Biochemist: The target is galactinol--sucrose galactosyltransferase from Mesangiospermae: MNKHTGVLGVYNCQGAAWNAVEKITMFHETKSEAVTGHIKGRDVHLISEAAADIGPEWNGDCAVYSQARGGLVVLADNETLPVSLKVLEHEVFTVAPVKDLAPGVRFAPLGLIDMFNAGGAVEELKYGAEGGKGGVALGVKGCGRFGAYSSAQPRGCTVGGNVREFEYESGPGLVTLNLGGLPGEGEKVHHVVFEF

The starting minibinder is: GLLPFDVEYTDDPFVTVDGNRAHVSLTDDDGNSVEMIFLPAPSMRFRMEVDPELGEVRIVYDYDGEDYVVLRARRVN

Computed backbone of the complex, before any changes:
């Protein structure tokens, strides 16, 4: 469990086997049809700990980001997402509790979405302390493409106090922000503020 | 991903084997949650094996009377 997110791996391990005589992994069933399972936000066993910064009013809603599909959805508490995998396929999801900031404004940080553990980069998440009453401030450790769920397009973004451009896909509610850096700056923590 | 998965943990894992899936929740030595769901096929049945001498938890499935390890989780401390 990252402080503000979870990571969920879903695997179709059908047909895999270790052969001790040949010392290789062998596959005993290679032509089976895809298997469909279902996931939910609380499949991350300790997801409520990631919601600690939201507080006891958290309603169980989670943003779920698929590494393989690049898709983003919000699941209500106990709502499920179907996952279909062929033999030996897997899919990795970032799962983040959703904060209701203001009427019609909802937010969840995902992290550096091109990394396996995207949410590991998210530090010092604070709501309503900067960027106005409905603002969001966080630290992002490292460089790359920062992603977040937002139900509304932010009015602005600053990084280190400087105005920065970001992308917003209104359909899924995906905010993306490119955090650049030189070689050797991989441990830099960017101070990111979104205003709504 | 390649099988079997080898993971390390610091707290006792939470494992559910139920109907059509096996679900493993554990905490690694950096405090990160490791959440894994293994989808079954009709011919597979998952079980958990515990080896307290090694501090190891395994997820195993039976296929045609033979056992196959899918995951090995080993305690570190």
């Amino acid at each position: 469990m990252n402080k503000h997110t979870g990571v969920l791996g879903v695997y179709n391990c059908q047909g895999a086997a270790w052969n001790a005589v040949e010392k290789i992994t062998m596959f005993h069933e290679t032509k089976s049809e895809a298997v469909t399972g279902h996931i939910k936000g609380r499949d991350v066993h300790l997801i409520s700990e990631a919601a600690a910064d939201i507080g006891p009013e958290w309603n169980g809603d989670c943003a779920v980001y698929s590494q393989a599909r690049g898709g983003l959805v919000v699941l209500a508490d106990n709502e499920t997402l179907p996952v279909s995998l062929k033999v030996l396929e897997h899919e990795v999801f970032t799962v983040a509790p959703v904060k209701d900031l203001a009427p019609g404004v909802r937010f969840a940080p995902l992290g550096l979405i091109d990394m396996f553990n995207a949410g590991g980069a998210v530090e010092e998440l604070k709501y309503g302390a900067e960027g106005g009453k409905g603002g969001v401030a966080l630290g992002v450790k490292g460089c790359g493409r920062f992603g977040a769920y937002s139900s509304a397009q932010p009015r602005g973004c600053t990084v280190g106090g400087n105005v920065r451009e970001f992308e917003y896909e209104s359909g899924p509610g995906l905010v993306t922000l490119n955090l650049g850096g030189l070689p050797g700056e991989g441990e830099k923590v960017h101070h990111v503020v979104f205003e709504f | 991903g390649l099988l079997p998965f080898d993971v390390e943990y610091t707290d006792d894992p939470f494992v559910t084997v139920d109907g059509n899936r096996a679900h493993v929740s554990l905490t690694d030595d950096d405090g990160n949650s490791v959440e894994m769901i293994f989808l079954p096929a009709p011919s597979m049945r998952f079980r958990m094996e515990v080896d307290p001498e090694l501090g190891e938890v395994r997820i195993v499935y039976d296929y045609d009377g033979e056992d196959y390890v899918v995951l090995r989780a080993r305690r570190v401390n």

Structural biologist: Every structure and outcome here reflects a computed view of the interface rather than a laboratory measurement.

Biochemist: Is the candidate with binder swaps E35D and Y68N predicted to bind less or more avidly than the start?

Structural biologist: More avidly, so it becomes the running best. On binder strand 4, the shorter D35 gives up packing against target L8 and H45 but adds backbone pairing with target V7. N68 keeps the tyrosine's contact with target A17 and adds a hydrogen bond to the target's W18 backbone. Either swap could be responsible.

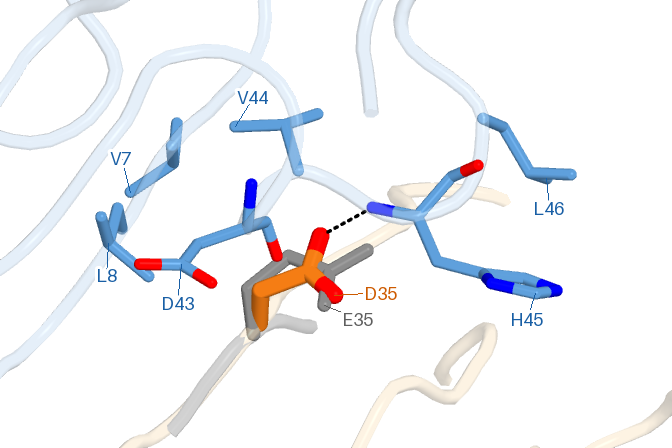
E35D, with the old side chain gray, the new one orange, and target residues including V7, L8, V44 and H45 blue. Here and below, any dashes link polar atoms that lie close in one sampled model; the discussion ignores those that don't recur across predictions.

Biochemist: Is L39K with N68L a predicted upgrade?

Structural biologist: No, a large downgrade. Binder L39 rests against target V10, V35 and L85, and N68 hydrogen-bonds to the target's W18 backbone. After the swaps, the binder cannot be placed reliably. A charge in that hydrophobic patch is a plausible cause, though leucine also removes the amide at 68.

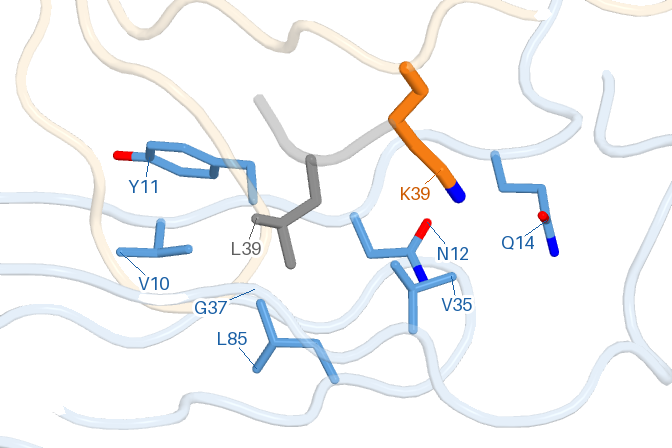
L39K laid onto the earlier design's pose, near target V10, V35 and L85.

Biochemist: Do I37A and N68F make it a weaker binder in the prediction?

Structural biologist: Yes, far weaker, with no dependable bound arrangement. Binder I37 lies against target L8 and D43 while its backbone pairs with target G9 and Y11. Alanine probably leaves that stretch underpacked, but the phenylalanine may contribute too.

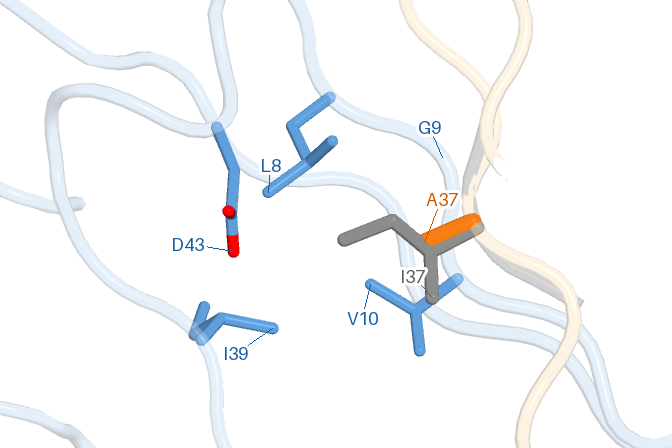
I37A beside target L8, V10 and D43.

Biochemist: What is the expected affinity change for F14G with D35E?

Structural biologist: A decrease. Glycine removes the binder ring that leans on target H45. E35 reaches target L8 again, and both it and binder S25 gain hydrogen bonds to that histidine, apparently without compensating. Glycine may also loosen the binder's strand.

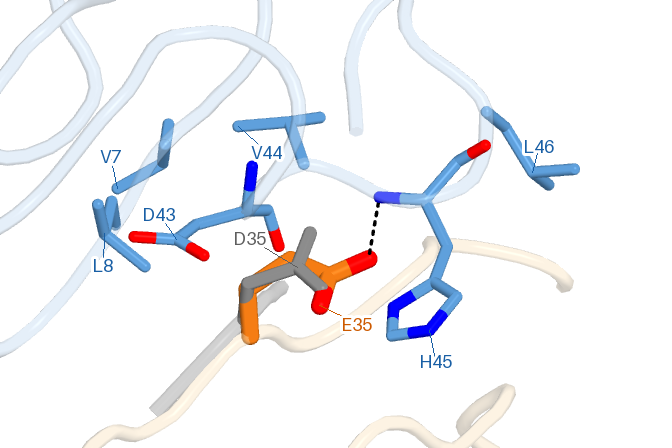
D35E beside target L8, V44 and H45.

Biochemist: Would the F5Y and V34I candidate bind less or more avidly than the running best?

Structural biologist: About equally, as modelled, so neither swap is kept. Either ring at binder position 5 sits against target Y11, and position 34 only grazes the target before and after. Both conservative changes seem tolerated.

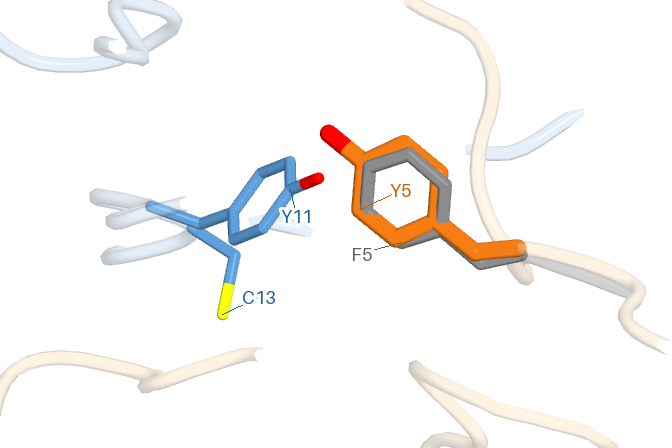
F5Y beside target Y11 and C13.

Biochemist: Is S33V with Y61L an upgrade?

Structural biologist: No, a predicted downgrade. Binder V33 keeps backbone pairing with target M1 and adds contact with target H45 and L46, but L61 loses the tyrosine's hydrogen bond to the target's A16 backbone. The binder also shifts, its F14 leaving target H45 and its M44 leaving target Q14, which may outweigh the new packing.

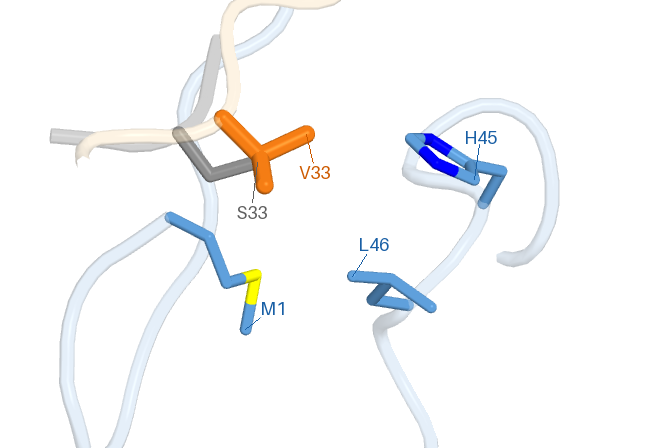
S33V beside target M1, H45 and L46.

Biochemist: Are S25D and V70A expected to weaken binding?

Structural biologist: Yes, the prediction is weaker. Yet binder position 25 still meets target H45, and position 70 still meets target C13, so the contacts don't explain it. Aspartate and alanine may simply suit the binder's strands less well.

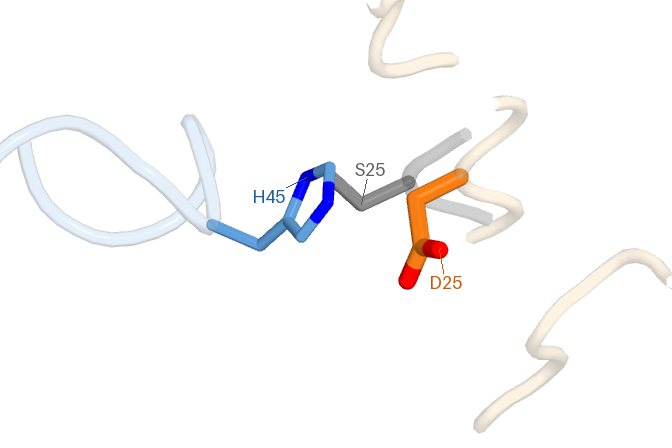
S25D beside target H45.

Biochemist: What affinity change is expected from N32Q with P40V?

Structural biologist: A large increase, making this the running best. Binder position 32 remains peripheral. P40 only brushes target V35, whereas V40 settles against target C13. New hydrogen bonds link binder L39, A41 and Y61 to target C13, Q14 and G15, respectively. Removing proline's constraint plausibly lets the backbone pairing extend, although the two swaps aren't tested separately.

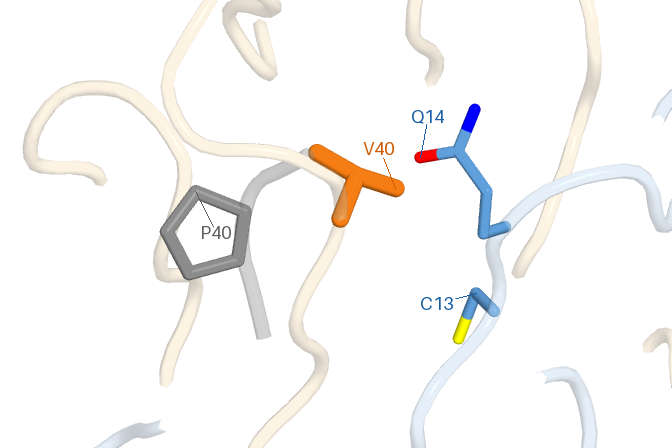
P40V beside target C13 and Q14.

Biochemist: With S33D and M36E, is the modelled binding less or more avid?

Structural biologist: Far less avid. Binder S33 pairs with the target's M1 backbone, and M36 lies against target Y11; with the acids, no convincing placement emerges. Glutamate probably covers that aromatic ring poorly, and extra negative charges around binder D35 may repel one another.

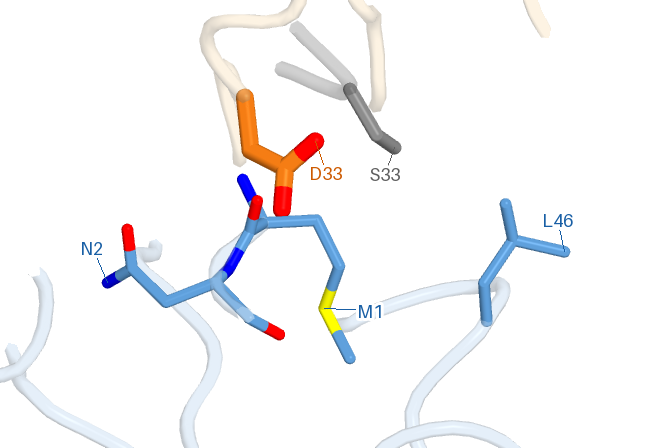
S33D laid onto the earlier design's pose, near target M1, N2 and L46.

Biochemist: Does F38K with Y61S come out as an upgrade?

Structural biologist: No, a computed downgrade. Binder F38 touches target Y11 and C13, while lysine retains only the latter. Serine appears too short to replace Y61's hydrogen bonds to the target backbone at C13 and G15, and makes no lasting contact. Either lost ring could matter.

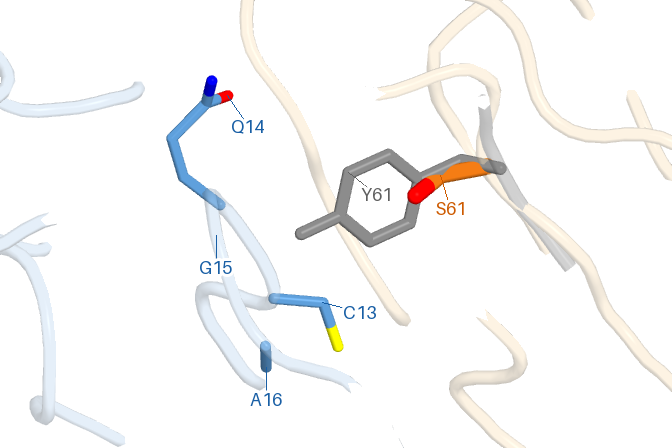
Y61S beside target C13, Q14, G15 and A16.

Biochemist: Do M44E and Y61F make a weaker binder?

Structural biologist: Not weaker, just about equivalent in the prediction, so the running best stays. Binder E44 largely loses methionine's contact with target Q14. F61 trades the tyrosine's hydrogen bonds for packing against target C13, suggesting that the ring matters more than its hydroxyl.

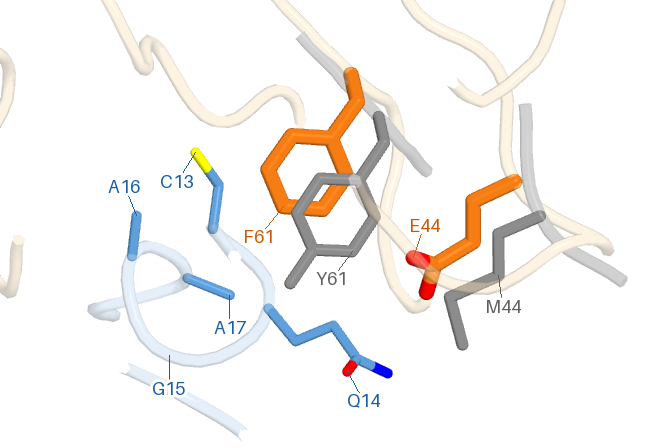
Y61F and M44E beside target residues C13 through A17.

Biochemist: What is the expected affinity change for S33T with Y63D?

Structural biologist: None to speak of, and neither is carried forward. Binder T33 preserves the pairing with target M1 and also reaches target L46. D63 gives up the tyrosine's contact with target H28 and merely skims target T30. That contact may be dispensable, or the swaps may offset each other.

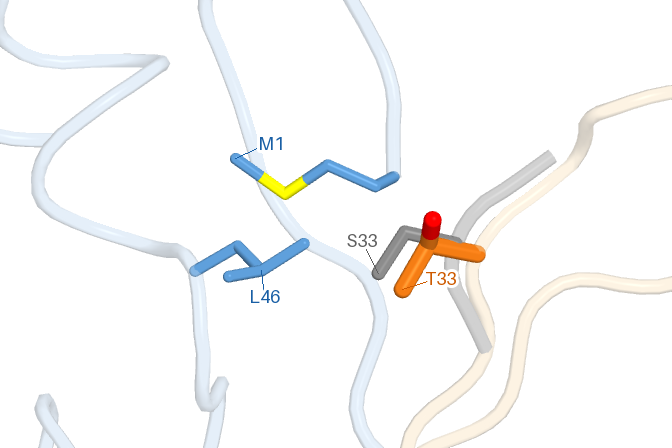
S33T beside target M1 and L46.

Biochemist: Is the I37H and R72M candidate predicted to bind less or more avidly?

Structural biologist: Far less avidly. Binder H37 keeps the backbone pairing but loses isoleucine's contact with target L8, and binder R21 loses its hydrogen bond to the target's H38 backbone. M72 engages target W18, which arginine scarcely reaches. A polar ring probably fits poorly beside target L8 and V10, though its effect isn't isolated.

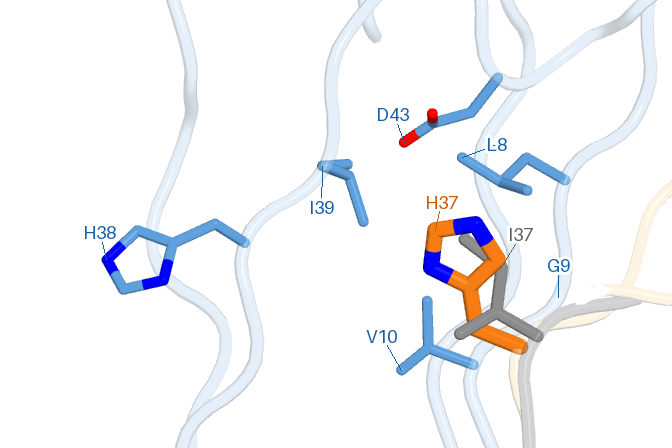
I37H beside target L8, V10, H38 and D43.

Biochemist: Would S25T with D35E be an upgrade?

Structural biologist: No, a modelled downgrade. Binder position 25 stays against target H45, and E35 adds packing against target L8 and H45, so the contacts offer no clear reason. Both candidates that restore glutamate fare worse, hinting that the shorter aspartate fits better, though each carries another swap.

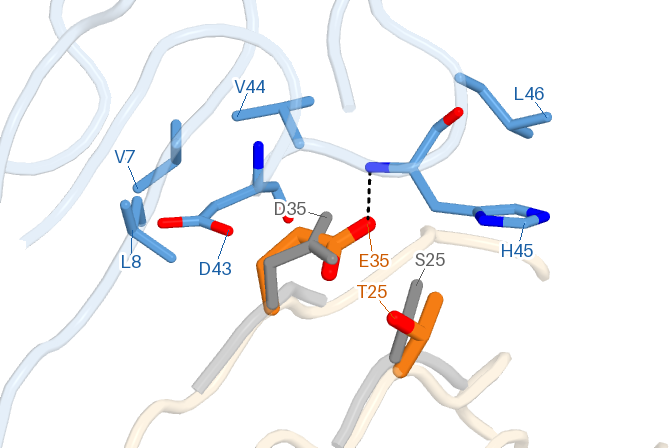
D35E and S25T beside target L8, V44 and H45.

Biochemist: Do V40L and Y61L weaken the predicted binding?

Structural biologist: Yes, greatly. Binder L40 loses valine's packing against target C13, and L61 cannot make the tyrosine's hydrogen bonds to target C13 and G15. Binder L39 also loses its backbone pairing with that cysteine. Together, the leucines seem to unsettle this end of the interface.

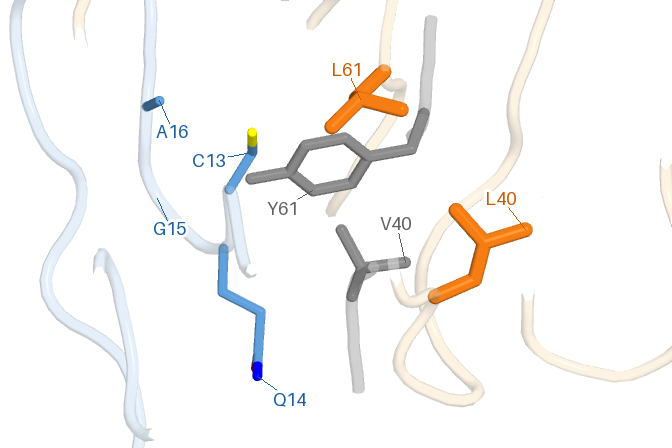
Y61L and V40L beside target C13, Q14 and G15.

Biochemist: And the expected affinity change for D35M with Y63L?

Structural biologist: A large decrease. Binder M35 touches target M1, V44 and H45 but lacks aspartate's hydrogen bond to the histidine's backbone. L63 still meets target H28, as tyrosine does. The missing polar anchor is a likely cause, though leucine may share the blame.

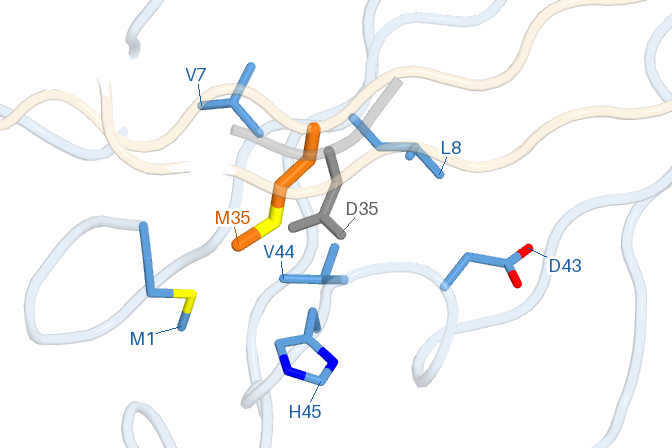
D35M beside target M1, V44 and H45.

Biochemist: Which candidate ranks best overall?

Structural biologist: The one carrying E35D, Y68N, N32Q and P40V. It has a confidently modelled interface and is predicted to bind far better than the start: GLLPFDVEYTDDPFVTVDGNRAHVSLTDDDGQSVDMIFLVAPSMRFRMEVDPELGEVRIVYDYDGEDNVVLRARRVN

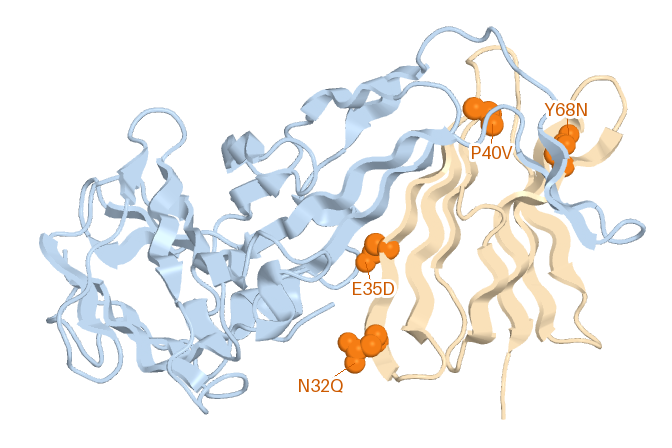
The whole final complex, with the target pale blue, the binder pale orange, and side chains that differ from the start as orange spheres.

Biochemist: What does this target want from a binder?

Structural biologist: The predictions favor a binder strand, roughly positions 33 to 39, whose backbone pairs with target M1, G9, Y11 and C13. Because the swaps come in pairs, individual preferences are inferences. They point to aspartate at 35 for the target's H45 backbone, branched hydrophobic residues at 37 and 39 around target V10, and nonpolar side chains at 36 and 38 against target Y11.

Beyond that strand, they favor valine at binder position 40 and an aromatic ring at 61, both beside target C13. The best candidate also has binder F14 against target H45, binder N68 near target A17 and H28, and an untested salt bridge from binder R21 to target D43. Binder positions 5, 34, 44 and 63 appear more forgiving.

On the binder, the predictions argue against charges at 36, 38 or 39, alanine or histidine at 37, longer side chains at 35, proline or leucine at 40, and losing the ring at 14 or 61.